Engineer: The target is a Knr4/Smi1-like domain-containing protein from Bacteroidota.

Target sequence: MEIKHLNKLQENPTDGYSFNSPIPESEITELEVLFNDGKIFPHALRELMYLAGNFCYVLDYGIEDTPKKMQEFVREELKDTNQNINRPFYAIDTYNGNDQFLFIYLDEGNDPPVYQAQYYVENLGIYPITNSLSSYINDLIQRVKQGRNPF

Starting minibinder sequence: SADMYASYAMKALLNFKAGINPARSKKLGEGYMEKFIKRAEPEDAKKAAKLLAEGIRTNNFDPLIDFIEYLMSQLPYDVTFR

Folding the sequences together gives this model.
């Protein structure tokens, strides 16, 4: 897979951190079937999965350990809180002990903006937090390089 | 790190104890504790697993909360939430 957006995620992790663990391209295709109606993911998201889909040292899947289970968990929580995202989306990170999640819309280009959502706020309180998935990931990697907690 | 999952578990279990979204808080507390158990030092993992199982059986997580507080008090730094 060509790495266009997440080049810094290819680099060796800093000391004291577990290494990224990828998922196979066949699993990326399965996720595209399940969560994007068979359409190809944004290229930056495919890169994230290819490099770190099973484990990413700067992202938190909450209580789940796999990409599929994380996506299912978020969708169940939305249903349980009577909330909805009417567009194709992919959750990338959990936040504040699973009160919030960060996500991308799957129809906003190959390196899409990152948004936050809050389950207990009317209409999820959605707003963008960064202009692109790559800038979000790079900021977290930079925190680790500075000796800060990426979470 | 295991320490971070312990802090997330404690937040959730304290919410459960306080009656704040108790079904969800219990689910989160159990899930984060399982992540801690998979990553913790063997002796800590073993004791946490026993206390988690007892908490699930009795619906009372006070002994587990007390153990997590003890573990976190031994850290040379504060664990913070994101």

Analyst: All structures and outcomes here are computed predictions, and none is confirmed by experiment.

Engineer: The first swap is Y32->L. This tyrosine, on the binder's helix 2, rests against target G62 and I63. What happens?

Analyst: The variant is predicted to bind far worse than the start, which remains our baseline, the best design so far. No reliable bound arrangement emerges. In this setting, the ring may supply surface that leucine cannot replace.

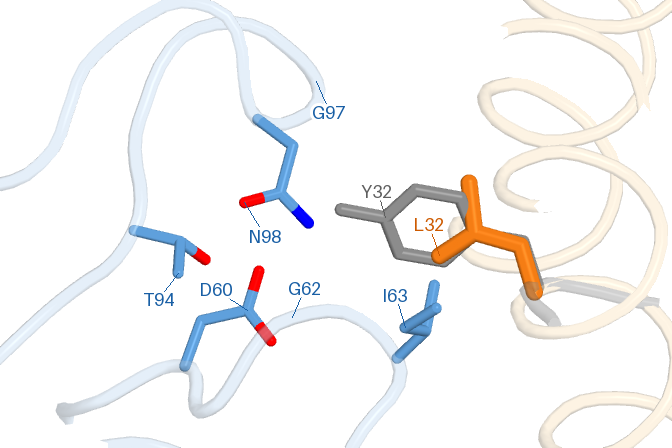
Binder Y32->L overlaid on the earlier pose near target G62 and I63, with the old side chain gray, the new one orange and target residues blue. Only one of the repeated predictions is pictured each time, with dashes for its possible hydrogen bonds; the text goes by what most predictions agree on, which may be fewer bonds.

Engineer: What about N21->M, Y32->Q and R82->L? The binder's loop residue N21 grazes target Y120. Its terminal R82 forms a salt bridge with target D93, lies against Y95, P150 and F151, and makes backbone hydrogen bonds.

Analyst: Predicted binding is much worse, with no dependable placement. Losing the arginine's network or the tyrosine's ring could be responsible, but this round cannot separate the swaps.

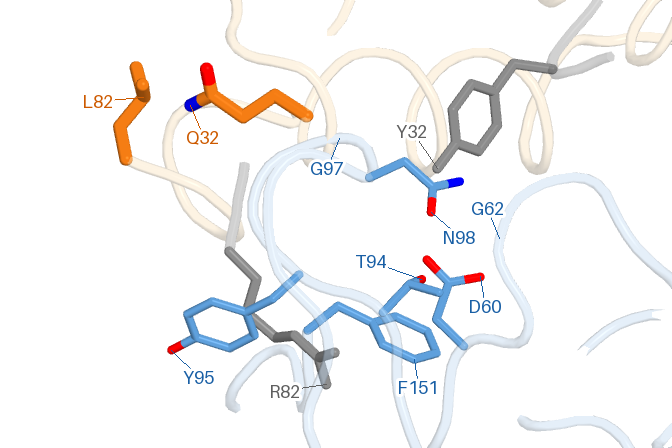
Binder R82->L and Y32->Q overlaid on the earlier pose, near target G62, Y95 and F151.

Engineer: Suppose Y32->Q comes with M4->R and L51->A. Binder M4, on helix 1, touches target F151, while binder L51, on helix 3, has no consistent target contact.

Analyst: This too is predicted to bind far worse, and its position is uncertain. The swaps could remove nonpolar contacts, disturb the binder's own fold, or both.

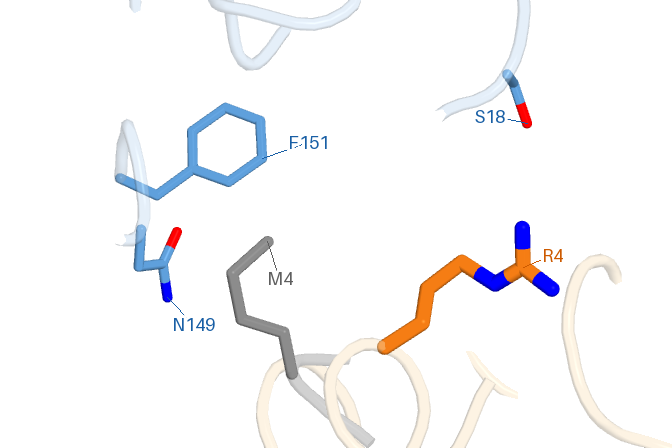
Binder M4->R overlaid on the earlier pose, near target N149 and F151.

Engineer: And M4->I alone, beside that same target F151?

Analyst: Predicted binding is about the same, so methionine stays. Isoleucine still meets target F151, suggesting that either nonpolar side chain serves. Binder K27 loses target F73, and binder R82 loses hydrogen bonds to target P150 and F151, at little apparent cost.

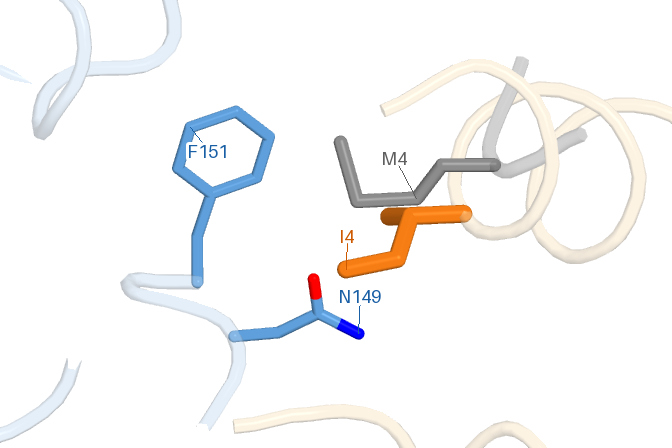
Binder M4->I beside target N149 and F151.

Engineer: Next is A12->H on helix 1, where alanine makes no lasting contact with the target.

Analyst: It is predicted to bind better and becomes the baseline. Histidine hydrogen-bonds to the backbone of target G97, although binder K27 leaves target F73. The longer, polar side chain probably helps by reaching a loop that alanine cannot.

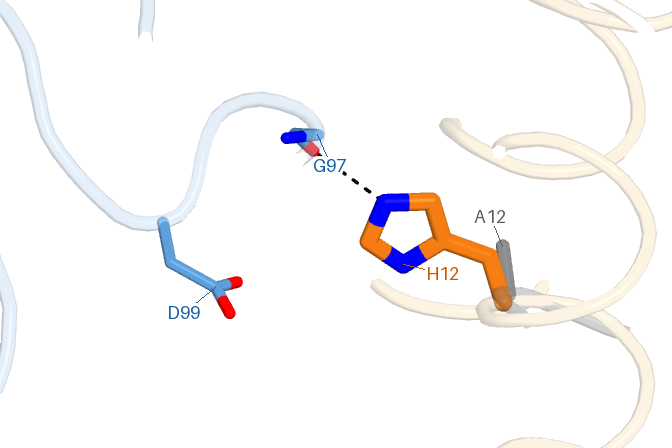
Binder A12->H beside target G97 and D99.

Engineer: How do L28->V and R39->F fare? Both are on helix 2, where L28 nestles against target I63, F73 and N98, and the arginine has no regular partner.

Analyst: The pair is predicted to bind better, and both carry forward. Binder F39 settles against target F55, while binder V28 only skims target I63, G97 and N98. Binder Y8 also gains target F151, and binder Y32 gains target D60. The new aromatic pairing plausibly outweighs valine's shorter reach, though neither swap is isolated.

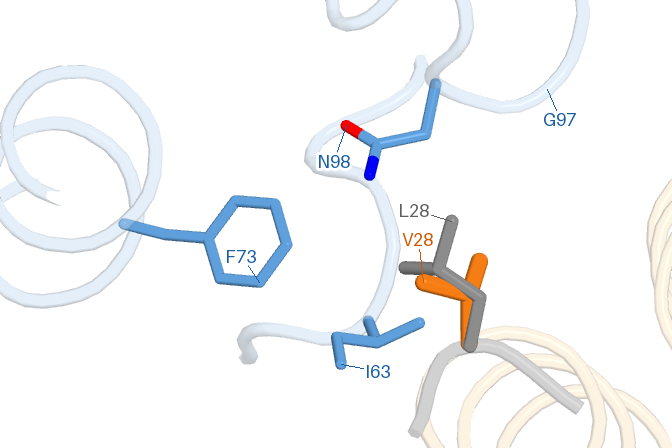
Binder L28->V among target I63, F73, G97 and N98.

Engineer: Now take V28->L, Y32->L and Y77->K. Valine has those glancing contacts. Binder Y32 here hydrogen-bonds to target D60 and T94 and covers D60, G62, I63 and G97. The binder's loop residue Y77 brushes target N149.

Analyst: This design is predicted to bind far better, and all three swaps enter the baseline. Binder L28 again fits against target I63, F73 and N98, binder L32 meets target I63 and G97, and the lysine has no steady partner. Binder Y5 gains a hydrogen bond to target D60, and binder N21 one to target Y120, while helix 1 sheds some contact with target N149 and F151.

Y32->L alone is predicted to be very harmful in the first round, so context seems to matter. With H12, F39 and K77 present, the binder may tolerate losing the ring, letting its Y5 take over at target D60. No single swap can claim the gain.

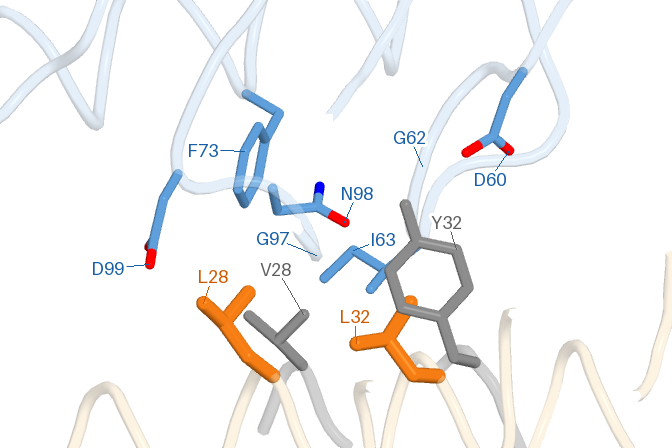
Binder Y32->L and V28->L near target D60, I63, F73 and G97.

Engineer: What do S1->D and K27->A do? The binder's first residue lightly touches target N149 and F151, and its K27, on helix 2, forms a salt bridge with target E77.

Analyst: They make predicted binding much worse, leaving no trustworthy complex. Removing a positive charge and adding a negative one probably suits this acidic site poorly, though either swap could dominate.

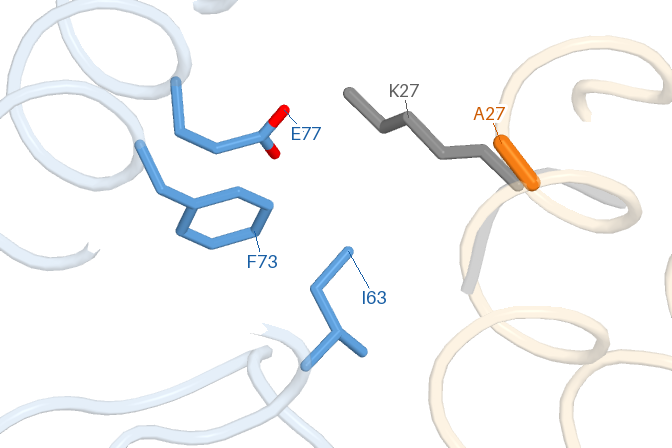
Binder K27->A overlaid on the earlier pose, near target F73 and E77.

Engineer: Consider R24->Q with R82->A. Binder R24, on helix 2, pairs with the charges of target E77 and D99, hydrogen-bonds to Y120 and the N98 backbone, and leans on Y120. Binder R82 still holds target D93 and its surroundings.

Analyst: The result is predicted to bind far worse and cannot be placed reliably. Neither replacement is charged, so lost salt bridges are a likely cause.

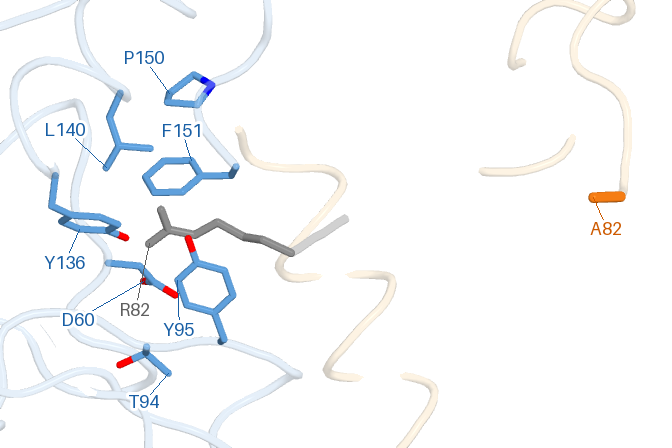
Binder R82->A overlaid on the earlier pose, near target T94, Y95 and F151.

Engineer: What if only the arginine facing target E77 and D99 changes, as R24->V?

Analyst: That is enough for far worse predicted binding, again without a credible arrangement. Short, nonpolar valine presumably cannot replace either the charge or the side-chain hydrogen bonds.

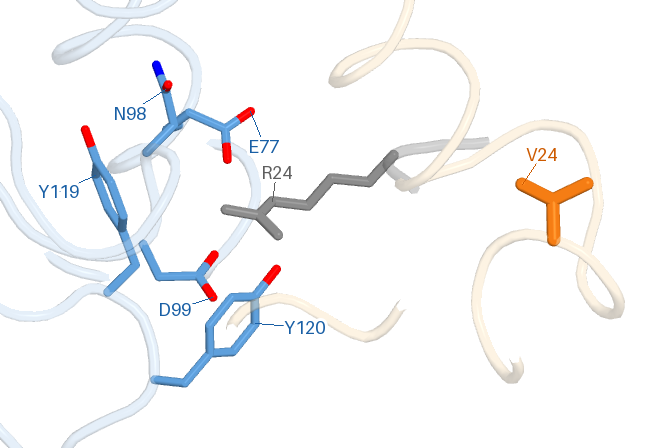
Binder R24->V overlaid on the earlier pose, near target E77, D99 and Y120.

Engineer: On helix 1, Y8->Q replaces a tyrosine that hydrogen-bonds to target N96 and lies across N96 and G97. How does it compare?

Analyst: It is predicted to bind much worse. Glutamine keeps only the contact with target G97. Binder K11 gains hydrogen bonds to target N96, while binder R82 loses its backbone bond there. The broad ring may support this target loop in a way those new bonds cannot.

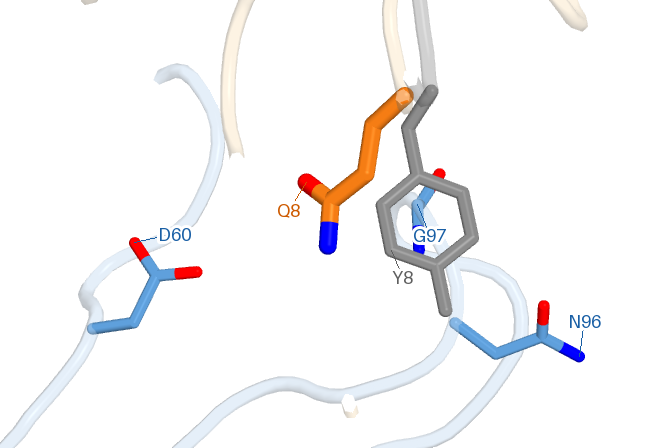
Binder Y8->Q beside target D60, N96 and G97.

Engineer: This round combines R24->E, L32->I and R82->K. The arginines hold their acidic partners, and the leucine sits against target I63 and G97.

Analyst: Far worse binding is predicted, and the contacts are too uncertain to read. Glutamate would likely repel target E77 and D99. That leaves open whether the gentler isoleucine and lysine swaps would be tolerated alone.

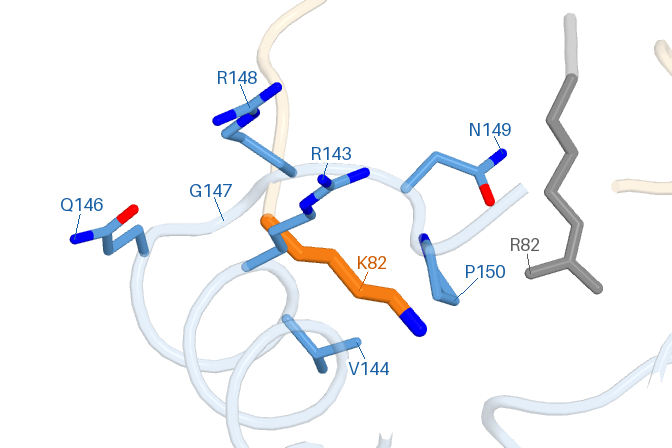
Binder R82->K overlaid on the earlier pose, with target R143, R148, N149 and P150.

Engineer: And Y8->Q, N21->K and R24->F? In the baseline, the tyrosine bonds to target N96, and both the asparagine and the arginine bond to target Y120.

Analyst: Together they are predicted to bind far worse, with no clear placement. Y8->Q is already costly alone, and phenylalanine cannot make arginine's salt bridges, so the lysine's share is unknown.

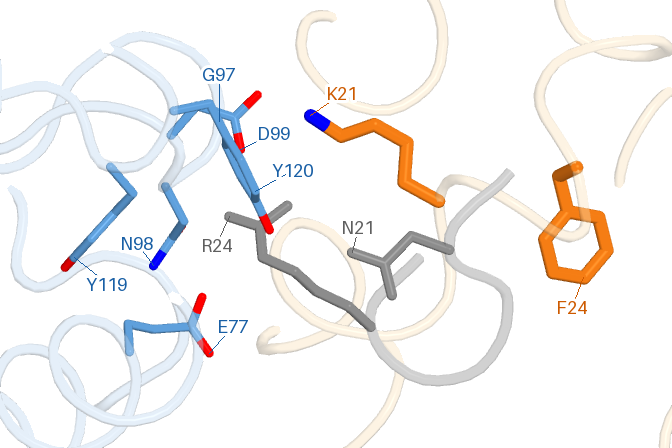
Binder R24->F and N21->K overlaid on the earlier pose, near target E77, D99 and Y120.

Engineer: What about R82->Y alone? Besides pairing with target D93, this arginine rests on target Y95 and F151 and bonds to the backbones of T94, N96, P150 and F151.

Analyst: The variant is predicted to bind much worse. Tyrosine merely brushes target Y95 and N96. Bulk apparently cannot substitute for arginine's positive charge and hydrogen-bond donors.

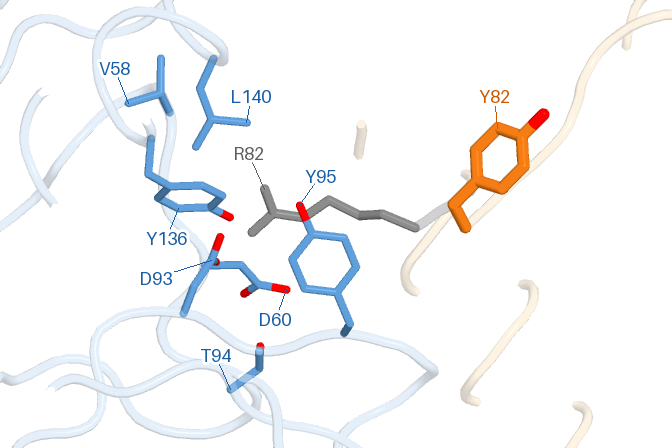
Binder R82->Y near target D93, T94 and Y95.

Engineer: F39->W enlarges the binder ring that meets target F55. What follows?

Analyst: Predicted binding is essentially unchanged, and phenylalanine stays. Tryptophan meets the same partner, so its extra surface seems to add little.

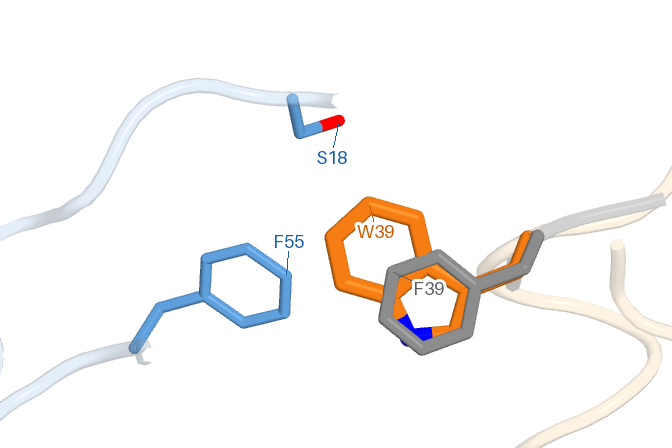
Binder F39->W beside target S18 and F55.

Engineer: How about R24->A, at the arginine spanning target E77, N98, D99 and Y120?

Analyst: With alanine, the design is predicted to bind far worse and finds no convincing fit. Since a small side chain fares like valine, the likely problem is the missing arginine interactions more than crowding.

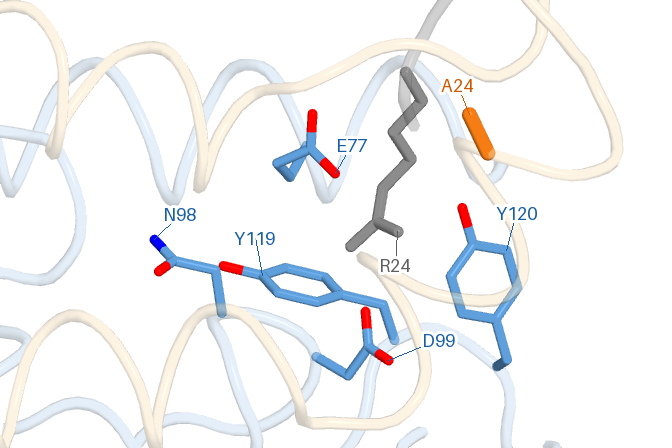
Binder R24->A overlaid on the earlier pose, near target E77, D99 and Y120.

Engineer: Take N21->H with F39->R. The asparagine hydrogen-bonds to target Y120, and the phenylalanine lies against target F55.

Analyst: Predicted binding is much worse, and the geometry is unreliable. Losing the aromatic pairing or the hydrogen bond could matter. Earlier baselines do dock with binder R39, however, so arginine there does not always prevent a modelled complex.

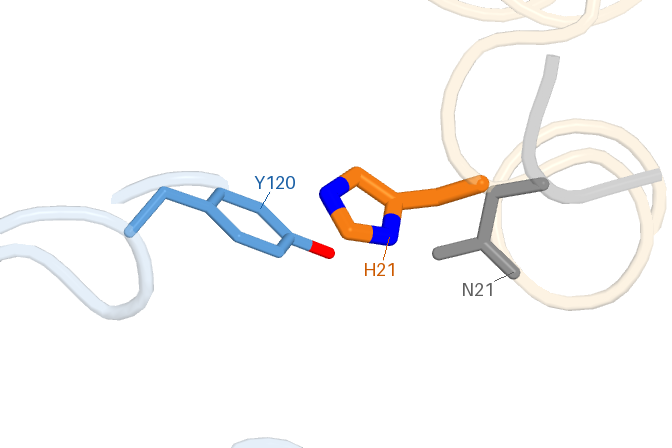
Binder N21->H beside target Y120.

Engineer: What does K35->S do? This helix 2 lysine forms a salt bridge with target D65, bonds to the backbones of G62 and E64, and runs along I63.

Analyst: It is predicted to bind far worse, without a well-defined position. Serine is uncharged and probably too short to engage that target loop, where lysine uses both its nonpolar stem and its charged tip.

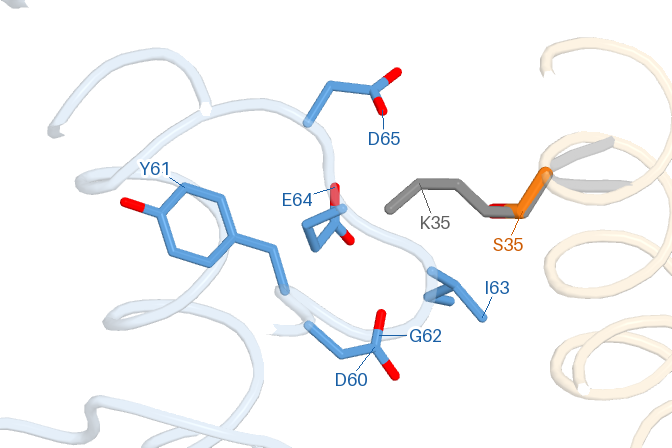
Binder K35->S overlaid on the earlier pose, near target G62, I63, E64 and D65.

Engineer: And M4->Y with I56->L? The methionine touches target F151, while the isoleucine, on helix 3, has no persistent target contact.

Analyst: The pair is predicted to bind worse, so neither is kept. Tyrosine retains target F151 and adds packing and a hydrogen bond with target D60. Binder L56 gains no partner, and binder R82 loses its backbone bond to target N96. These mixed changes do not clearly explain the decline.

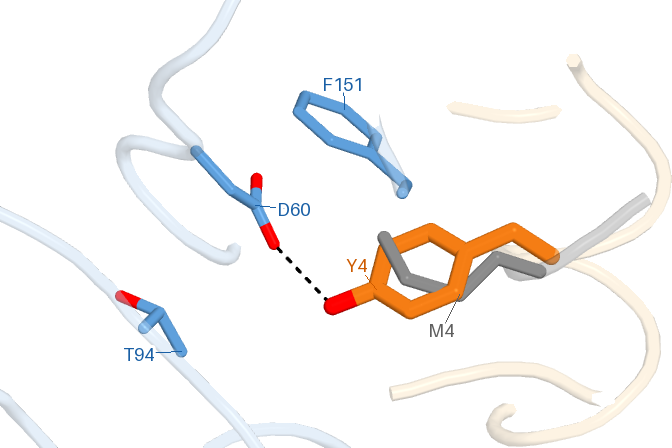
Binder M4->Y near target D60, T94 and F151.

Engineer: Which design comes out best overall?

Analyst: The baseline from the seventh round, which is predicted to bind far better than the start. It carries A12->H, Y32->L, R39->F and Y77->K.

Its sequence is: SADMYASYAMKHLLNFKAGINPARSKKLGEGLMEKFIKFAEPEDAKKAAKLLAEGIRTNNFDPLIDFIEYLMSQLPKDVTFR

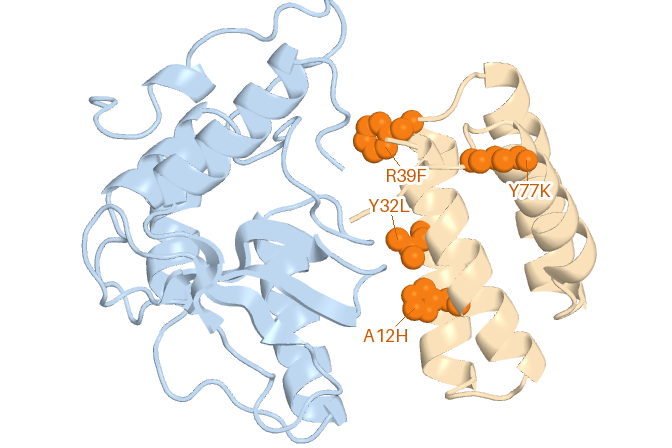
The final complex, with the target pale blue, the binder pale orange and side chains that differ from the start as orange spheres.

Engineer: So what does this target want from a binder?

Analyst: The predictions favor long, positive side chains that meet its acidic residues and also hydrogen-bond to its backbone. The clearest cases are binder R24 at target E77 and D99, binder K35 at target D65, and binder R82 at target D93. Binder K11, K27 and K38 add salt bridges, though none is tested alone.

On the binder's helix 1, they favor Y8 and H12 against the target loop at N96 and G97, with methionine or isoleucine at binder position 4. Binder Y5 and the loop residue N21 add hydrogen bonds whose separate value is unknown.

On helix 2, they favor leucines at 28 and 32 around target I63, and phenylalanine or tryptophan at binder position 39 against target F55. Leucine at 32 is favored only in combination with other swaps.

They argue against neutralizing or reversing the key positive charges, or trading binder Y8 for glutamine. A larger ring or an added contact does not guarantee better predicted binding, so each swap needs judging in the design that carries it.